Designing a nanobody against a thioesterase-like protein

The target is a fluoroacetyl-CoA-specific thioesterase-like domain-containing protein from Bacteroidota, or possibly one domain of it. The binder is a 123-residue nanobody. Nothing here is measured in an assay: all structures and effects on binding are a model's predictions.

Target sequence: MEIGKKLIIEKLVKESDTAAYYGSGFLHVFATPAMIALMEQSAHLLAKFSLTDTQDTVGIEVNVKHTRATPLGAKVYAEAELVAIDGKKLTFKVKAFDDSGSIGEGTHIRYIINPSKYMDRLS

Starting nanobody: EVQLVESGGGLVQPGGSLRLSCAASGFTSSIIVNGWFRQAPGQEREFVALILQSGRYTDYSDSARGRFTISRDNAKNTVYLQMNSLKPEDTGVYFCAAVAQDPLNDETLHIYWGQGTQVTVSS

The predicted pose of the binder on its target:
Amino acid sequence: MEIGKKLIIEKLVKESDTAAYYGSGFLHVFATPAMIALMEQSAHLLAKFSLTDTQDTVGIEVNVKHTRATPLGAKVYAEAELVAIDGKKLTFKVKAFDDSGSIGEGTHIRYIINPSKYMDRLS
Amino acid sequence: EVQLVESGGGLVQPGGSLRLSCAASGFTSSIIVNGWFRQAPGQEREFVALILQSGRYTDYSDSARGRFTISRDNAKNTVYLQMNSLKPEDTGVYFCAAVAQDPLNDETLHIYWGQGTQVTVSS
Repeated sequence: MEIGKKLIIEKLVKESDTAAYYGSGFLHVFATPAMIALMEQSAHLLAKFSLTDTQDTVGIEVNVKHTRATPLGAKVYAEAELVAIDGKKLTFKVKAFDDSGSIGEGTHIRYIINPSKYMDRLS
Repeated sequence: EVQLVESGGGLVQPGGSLRLSCAASGFTSSIIVNGWFRQAPGQEREFVALILQSGRYTDYSDSARGRFTISRDNAKNTVYLQMNSLKPEDTGVYFCAAVAQDPLNDETLHIYWGQGTQVTVSS
């Protein structure tokens, strides 16, 4: 796992990604929670490609700004970049954009866990 | 049943070339990311290359950059790794990976792995 590695993923904004669907607003535009989910998904996959079958990550912090709206049906992207490793703690720089440019950015922190041990502690 | 089947591995002399193929079948949703990873005996699986479904983004490990090329044929649902200027250090089992929606839960993404194809570079 190397600092500076990046992953970009993409999707179309569908109705279930809108603020109206989430109940976080009335507009049929790409919701802030949906942008955060796409950013997290990019960071999760980026980490998972470098982990063993017995390792995964869980999100522990999101600190982002959503700076521009994107309409239903438009394409959106999220980029995660691994910028720090401190033991099991992974820090990512996250960005989101659409075809017109940047729509959000910030930081995301994930923690490396063993999924079966992690889930056992919840019961 | 979801399957990824690698082919094109073999024995090659240093400086030679191989073209790996990974045929995907049984996916009910679009594959959004494809990648190649490799594993030498006694070592962890390491990243080689990845490509978005759109082809808009590719990335390579430092050891692969400039020598290997990842590409995708969406009509055949197949991803390729052209490996040139092969070195003994490239020896290992090469695994294809695909990221797609879980067929039982269209809200989650899952990483699918092939069984691997052996590449041996020796004089």

Numbering is sequential along each chain rather than by an antibody scheme. In the starting model, the binder's CDR2 loop lies against target strands: Leu50 rests on target Leu7, and Leu52 and Tyr57 on target Ile8. Binder Ser54 hydrogen-bonds to target Glu10, Arg56 engages target Tyr77 and Asp99, and Asp59 pairs with target Lys5. The binder's CDR3 residues Val99, Leu109 and Ile111, with framework Phe37, cover a helical target surface at Gln41, Leu45, Lys48 and Phe49.

How is predicted binding affected by L50I, S54P and R56K together in CDR2?

Result: Negatively, and the starting design stays. The variant cannot be placed reliably on the target. Proline lacks the hydroxyl of binder Ser54, lysine offers target Tyr77 and Asp99 fewer hydrogen-bonding options than arginine, and isoleucine presents a different shape to target Leu7. Any of these could be responsible.

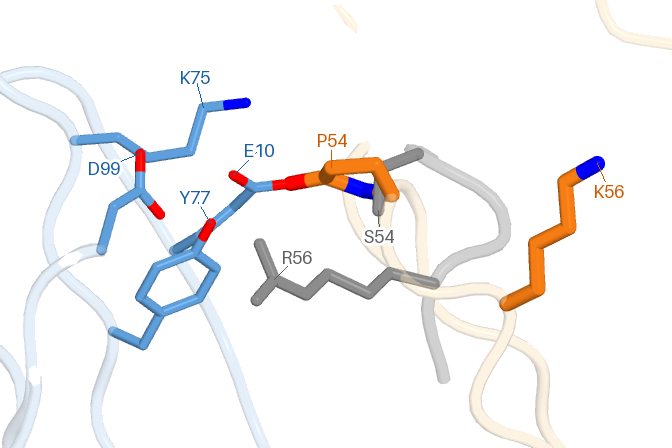
Binder mutations R56K and S54P, with old side chains gray, new ones orange, and target Glu10, Lys75, Tyr77 and Asp99 blue. Here and below, any dashes link polar atoms that lie close in one sampled model; the description keeps to bonds found in a majority of the models.

Does the CDR3 variant V99L gain or lose affinity compared with the starting design?

Result: It loses predicted affinity and is set aside. Binder Val99 sits against target Leu45 and Phe49, whereas the leucine variant has no dependable pose. Both side chains are hydrophobic, so leucine's extra length or different branching may be the problem.

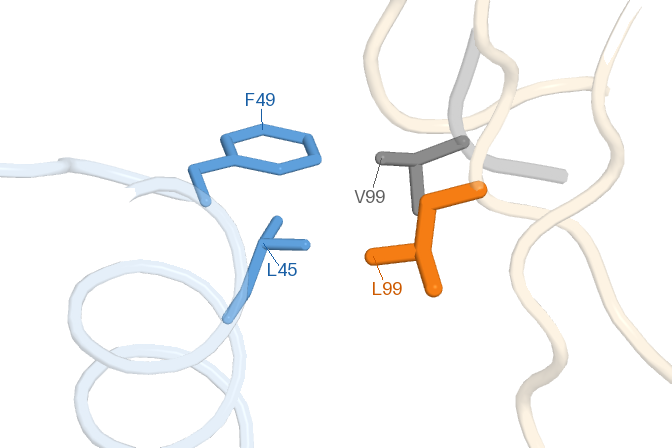
V99L with target Leu45 and Phe49.

Do S54H and D59E in CDR2, with V99W in CDR3, leave affinity intact?

Result: No, predicted affinity drops. The original residues meet target Glu10, Lys5 and the Leu45/Phe49 patch respectively, but no convincing complex emerges for their replacements. Tryptophan may crowd that patch, though its effect cannot be separated from the others.

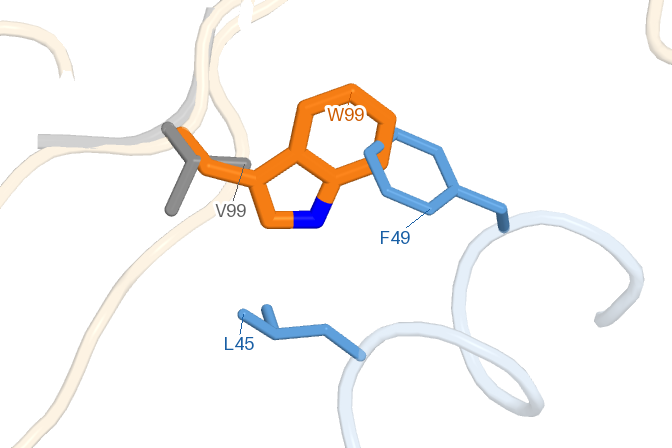
V99W laid onto the earlier design's pose, with target Leu45 and Phe49.

How do V33G, S54D and L109F, one in each CDR, rate as a modification?

Result: Most likely harmful to predicted binding, so the starting design remains. The variant's position is uncertain. Glycine removes a side chain that grazes target Ile9 and Phe49, aspartate could repel target Glu10, and phenylalanine adds bulk where leucine meets target Gln41. None can be singled out.

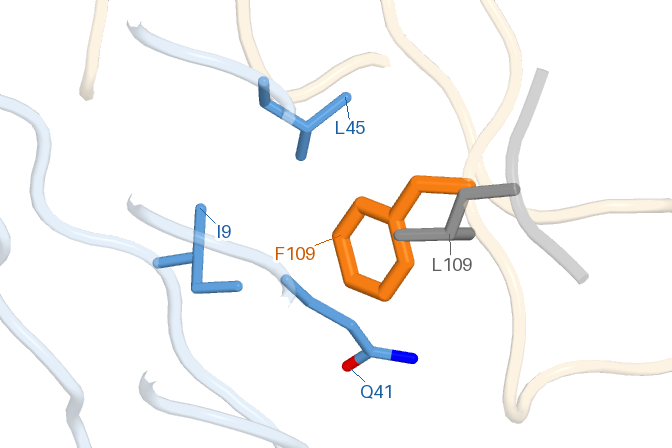
L109F with target Ile9, Gln41 and Leu45.

How does Q101R in CDR3 affect modelled binding?

Result: Positively, making this the best design so far. Binder Gln101 has no lasting contact, while the longer arginine hydrogen-bonds to the backbone of target Glu10 and lies against target Lys11. Binder Ile32, Val33 and Asp106 also gain packing on target Ile9, Leu7 and Lys14 respectively. These gains apparently outweigh bringing two positive side chains together.

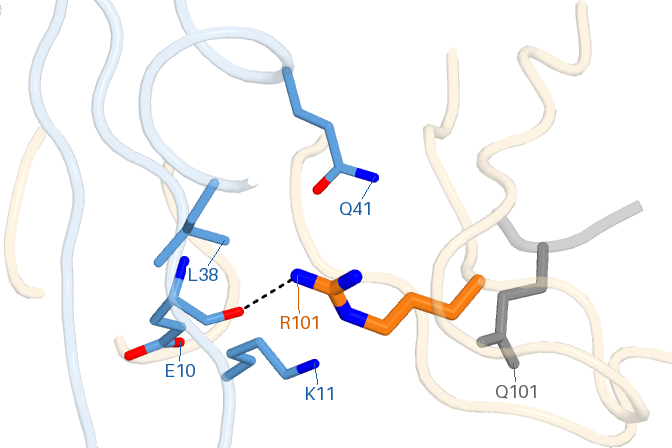
Q101R with target Glu10, Lys11, Leu38 and Gln41.

Does Y57F in CDR2 gain or lose affinity against the best design so far?

Result: Neither; predicted affinity is about the same, and tyrosine stays. Both rings rest on target Ile8, and phenylalanine also meets target Lys6. The hydroxyl therefore seems dispensable.

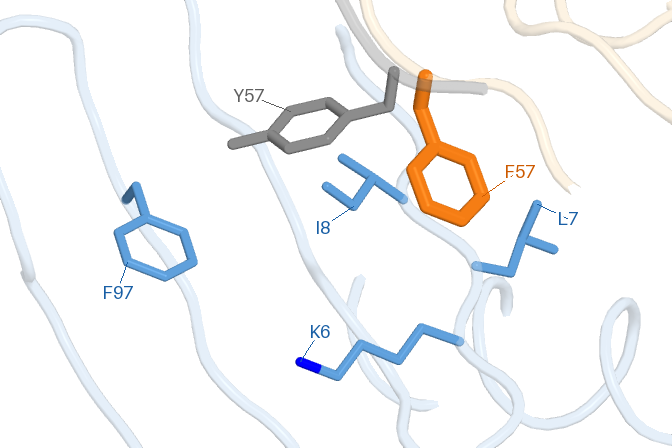
Y57F with target Lys6, Leu7, Ile8 and Phe97.

Does L109N in CDR3 leave affinity intact?

Result: No, computed affinity drops sharply, and leucine is kept. Binder Leu109 lies across target Gln41 and Leu45, but with asparagine the model finds no trustworthy arrangement. A polar amide is probably a poor substitute for hydrophobic packing on this helix.

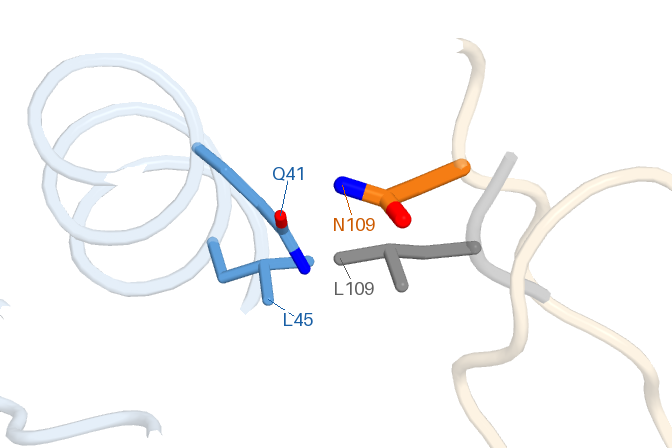
L109N with target Gln41 and Leu45.

How does V33L in CDR1 rate as a modification?

Result: Most likely beneficial to predicted binding, and it joins Q101R in the best design so far. Valine contacts target Leu7, whereas leucine reaches target Phe49, and binder Ser54 gains a hydrogen bond to target Glu10. A slightly longer aliphatic side chain may better fill the space between strand and helix.

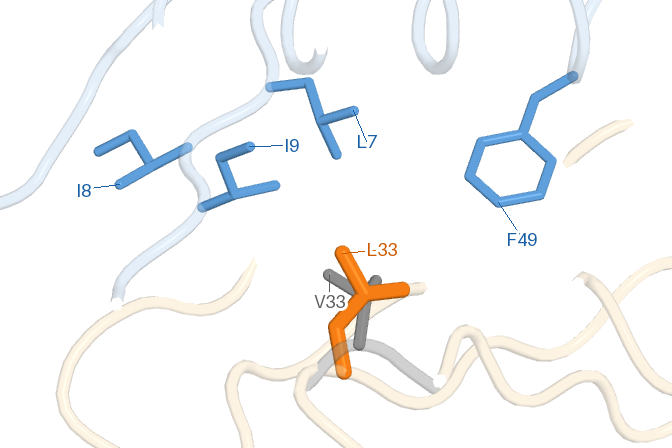
V33L with target Leu7, Ile8, Ile9 and Phe49.

How is computed binding affected by Y57N in CDR2?

Result: Negatively, so it is dropped. Tyrosine covers target Ile8, while asparagine makes no consistent contact. Binder Leu52 and Ser54 also lose their hold on target Glu10, although Leu33 picks up target Leu7. Since phenylalanine is tolerated here, the ring seems to be what matters.

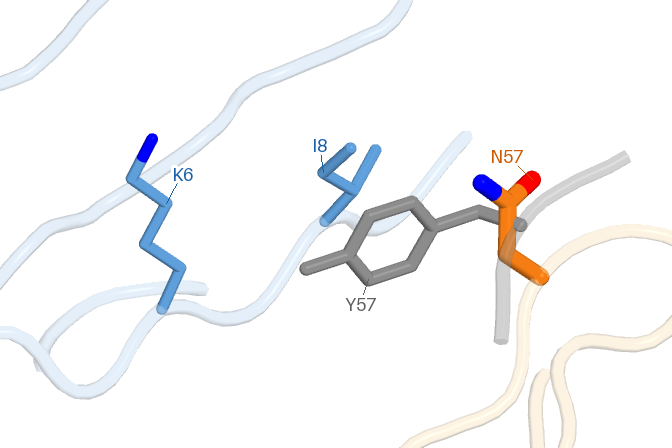
Y57N with target Lys6 and Ile8.

Does the CDR1 variant L33Y gain or lose affinity?

Result: It loses a great deal of predicted affinity, and leucine stays. The side chain leaves target Phe49 for Leu7 and Ile8, hydrogen-bonding to the latter's backbone. Binder Leu50 now reaches target Phe49, but Ser54 loses its bonds to target Glu10, and Arg56 its salt bridge to target Asp99. Accommodating the larger ring may displace CDR2.

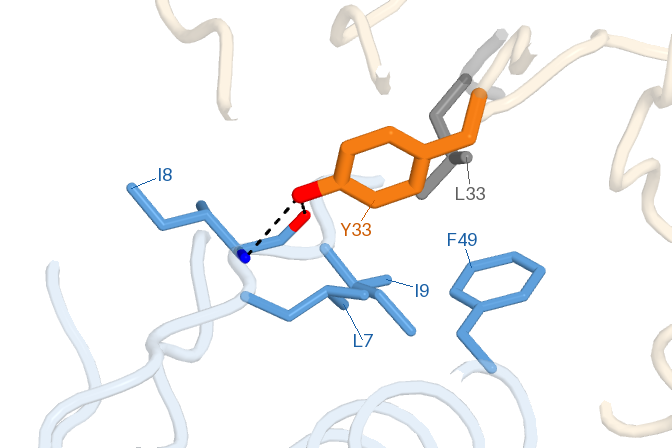
L33Y with target Leu7, Ile8, Ile9 and Phe49.

Is affinity left intact by L33F, S54R and R101A, spread across the three CDRs?

Result: No, predicted affinity falls steeply, and none is kept. No reliable binding mode is found. The mutations enlarge the residue on target Phe49, replace the serine bonded to target Glu10, and remove the arginine that now contacts target Lys11 and Gln41. Their individual shares are unknown.

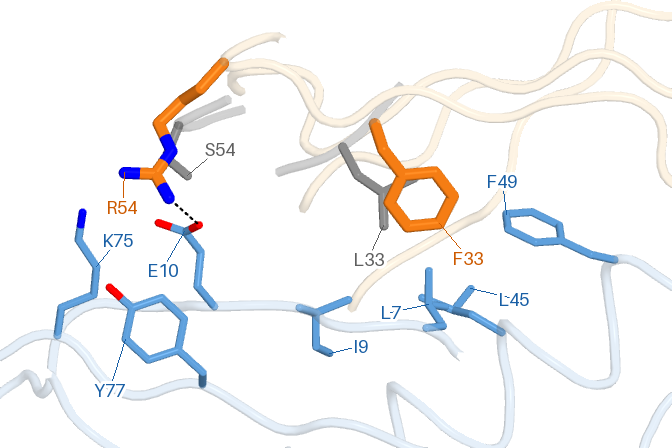
L33F and S54R with target residues including Leu7, Glu10, Phe49 and Lys75.

How does V99L in CDR3 rate now that the binder carries Leu33 and Arg101?

Result: Most likely very harmful to predicted binding, so valine stays. Its packing against target Leu45 and Phe49 again gives way to an unresolved pose. A loss in both backgrounds suggests that this spot has little spare room.

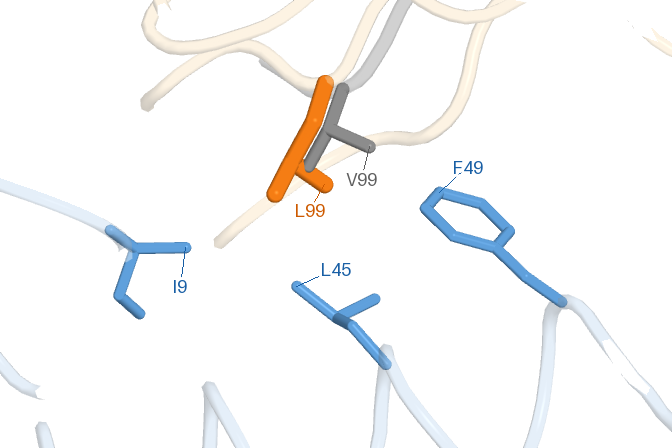
V99L with target Ile9, Leu45 and Phe49.

How is predicted binding affected by L52S in CDR2?

Result: It isn't, really, and the best design so far is unchanged. Leucine leans on target Ile8 and Glu10, while serine only brushes Glu10. Binder Ser54 loses a backbone hydrogen bond to that glutamate, but binder Leu33 gains packing on target Leu7, which may compensate.

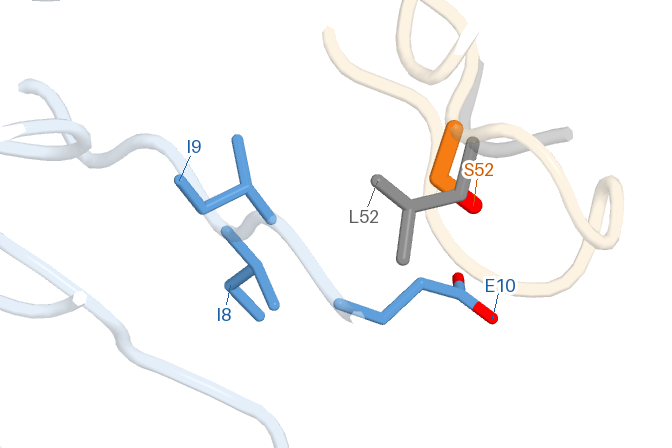
L52S with target Ile8, Ile9 and Glu10.

Does the CDR2 variant D59E gain or lose affinity?

Result: Neither; modelled affinity is essentially conserved, and aspartate stays. In this background either acid merely skims target Lys6, so extra length with the same charge seems to offer little. Binder Asp106 stops packing against target Lys14, at no evident cost.

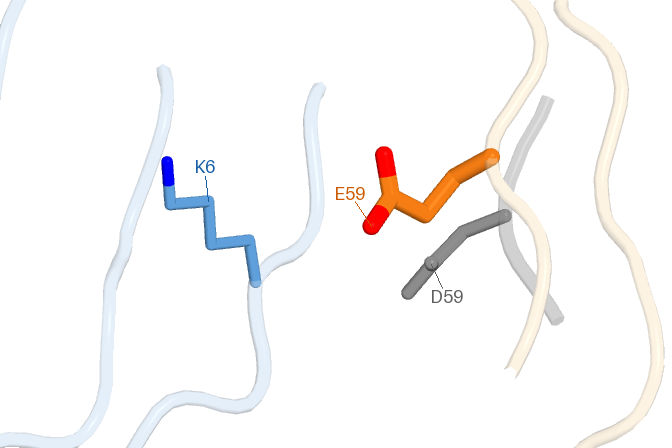
D59E with target Lys6.

Does S54R alone, in CDR2, leave affinity intact?

Result: No, predicted affinity drops greatly, and serine is retained. Hydrogen bonds to target Glu10 are exchanged for a positive charge near target Lys75. Binder Leu52 loses target Glu10, and Arg56 its salt bridge to target Asp99. Bulk and repulsion probably outweigh the new contacts of binder Leu33 with target Leu7 and binder Tyr57 with the backbone of target Lys6.

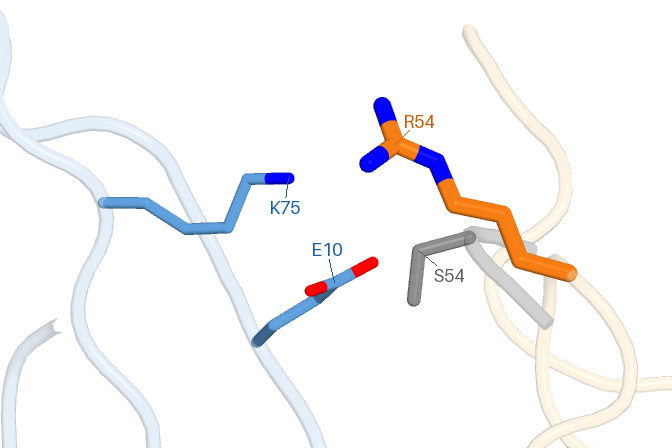
S54R with target Glu10 and Lys75.

How do L52S, Q53S and Y57F together in CDR2 rate as a modification?

Result: Most likely beneficial to predicted binding, and all three are kept. Ser52 gives up leucine's packing on target Ile8 and Glu10, position 53 still only grazes target Glu10, and Phe57 now spans target Ile8 and Tyr77. Binder Leu33 gains target Leu7 and Ile9, while binder Glu107 trades a salt bridge with target Lys11 for a hydrogen bond to target Tyr22. Smaller side chains may let the binder settle differently. L52S and Y57F each look neutral in earlier variants, but Q53S is never tested alone, so the credit belongs to the combination.

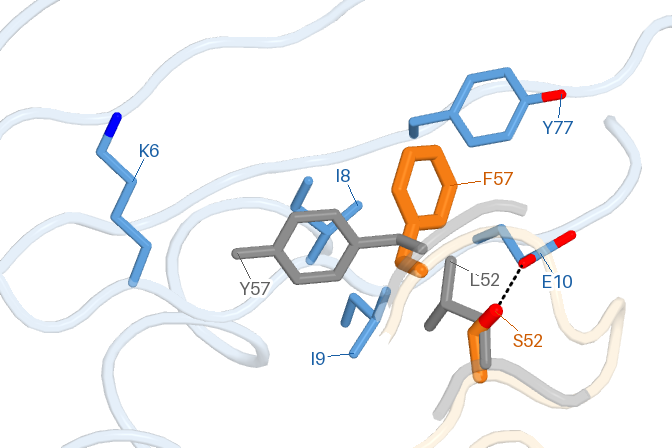
Y57F and L52S with target Lys6, Ile8, Ile9, Glu10 and Tyr77.

The best design overall carries V33L, L52S, Q53S, Y57F and Q101R. Its predicted binding is far better than the starting design's, and its interface is modelled with moderate confidence.

Final nanobody: EVQLVESGGGLVQPGGSLRLSCAASGFTSSIILNGWFRQAPGQEREFVALISSSGRFTDYSDSARGRFTISRDNAKNTVYLQMNSLKPEDTGVYFCAAVARDPLNDETLHIYWGQGTQVTVSS

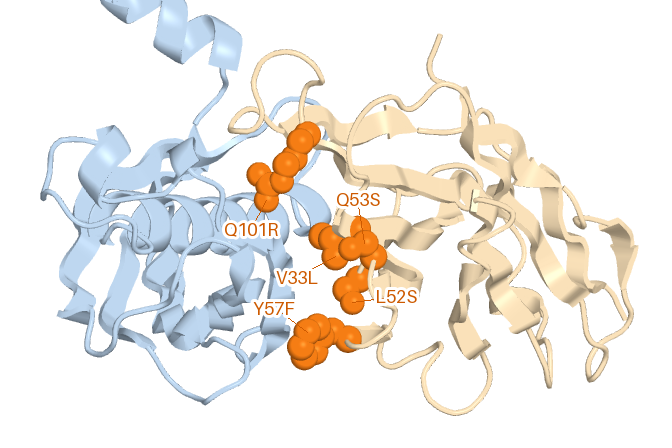
The whole final complex, with the target pale blue, the binder pale orange and side chains that differ from the start as orange spheres.

What does this target want from a binder? The predictions favor aliphatic side chains of closely matched size on its hydrophobic surface: binder Leu33 against target Leu7 and Ile9, Val99 against target Leu45 and Phe49, and Leu109 against target Gln41 and Leu45. They also favor an aromatic ring at binder position 57 over target Ile8.

Around that core, they favor a small hydrogen-bonding serine at binder position 54 for target Glu10, and a long arginine at 101 reaching target Lys11. Binder Arg56 keeps its links to target Tyr77 and Asp99, though it is never varied alone, and serines suit positions 52 and 53 alongside Phe57. The predictions argue against enlarging binder Val99, putting tyrosine at 33, replacing the packing at 57 or 109 with asparagine, or placing a bulky positive residue at 54 beside target Lys75.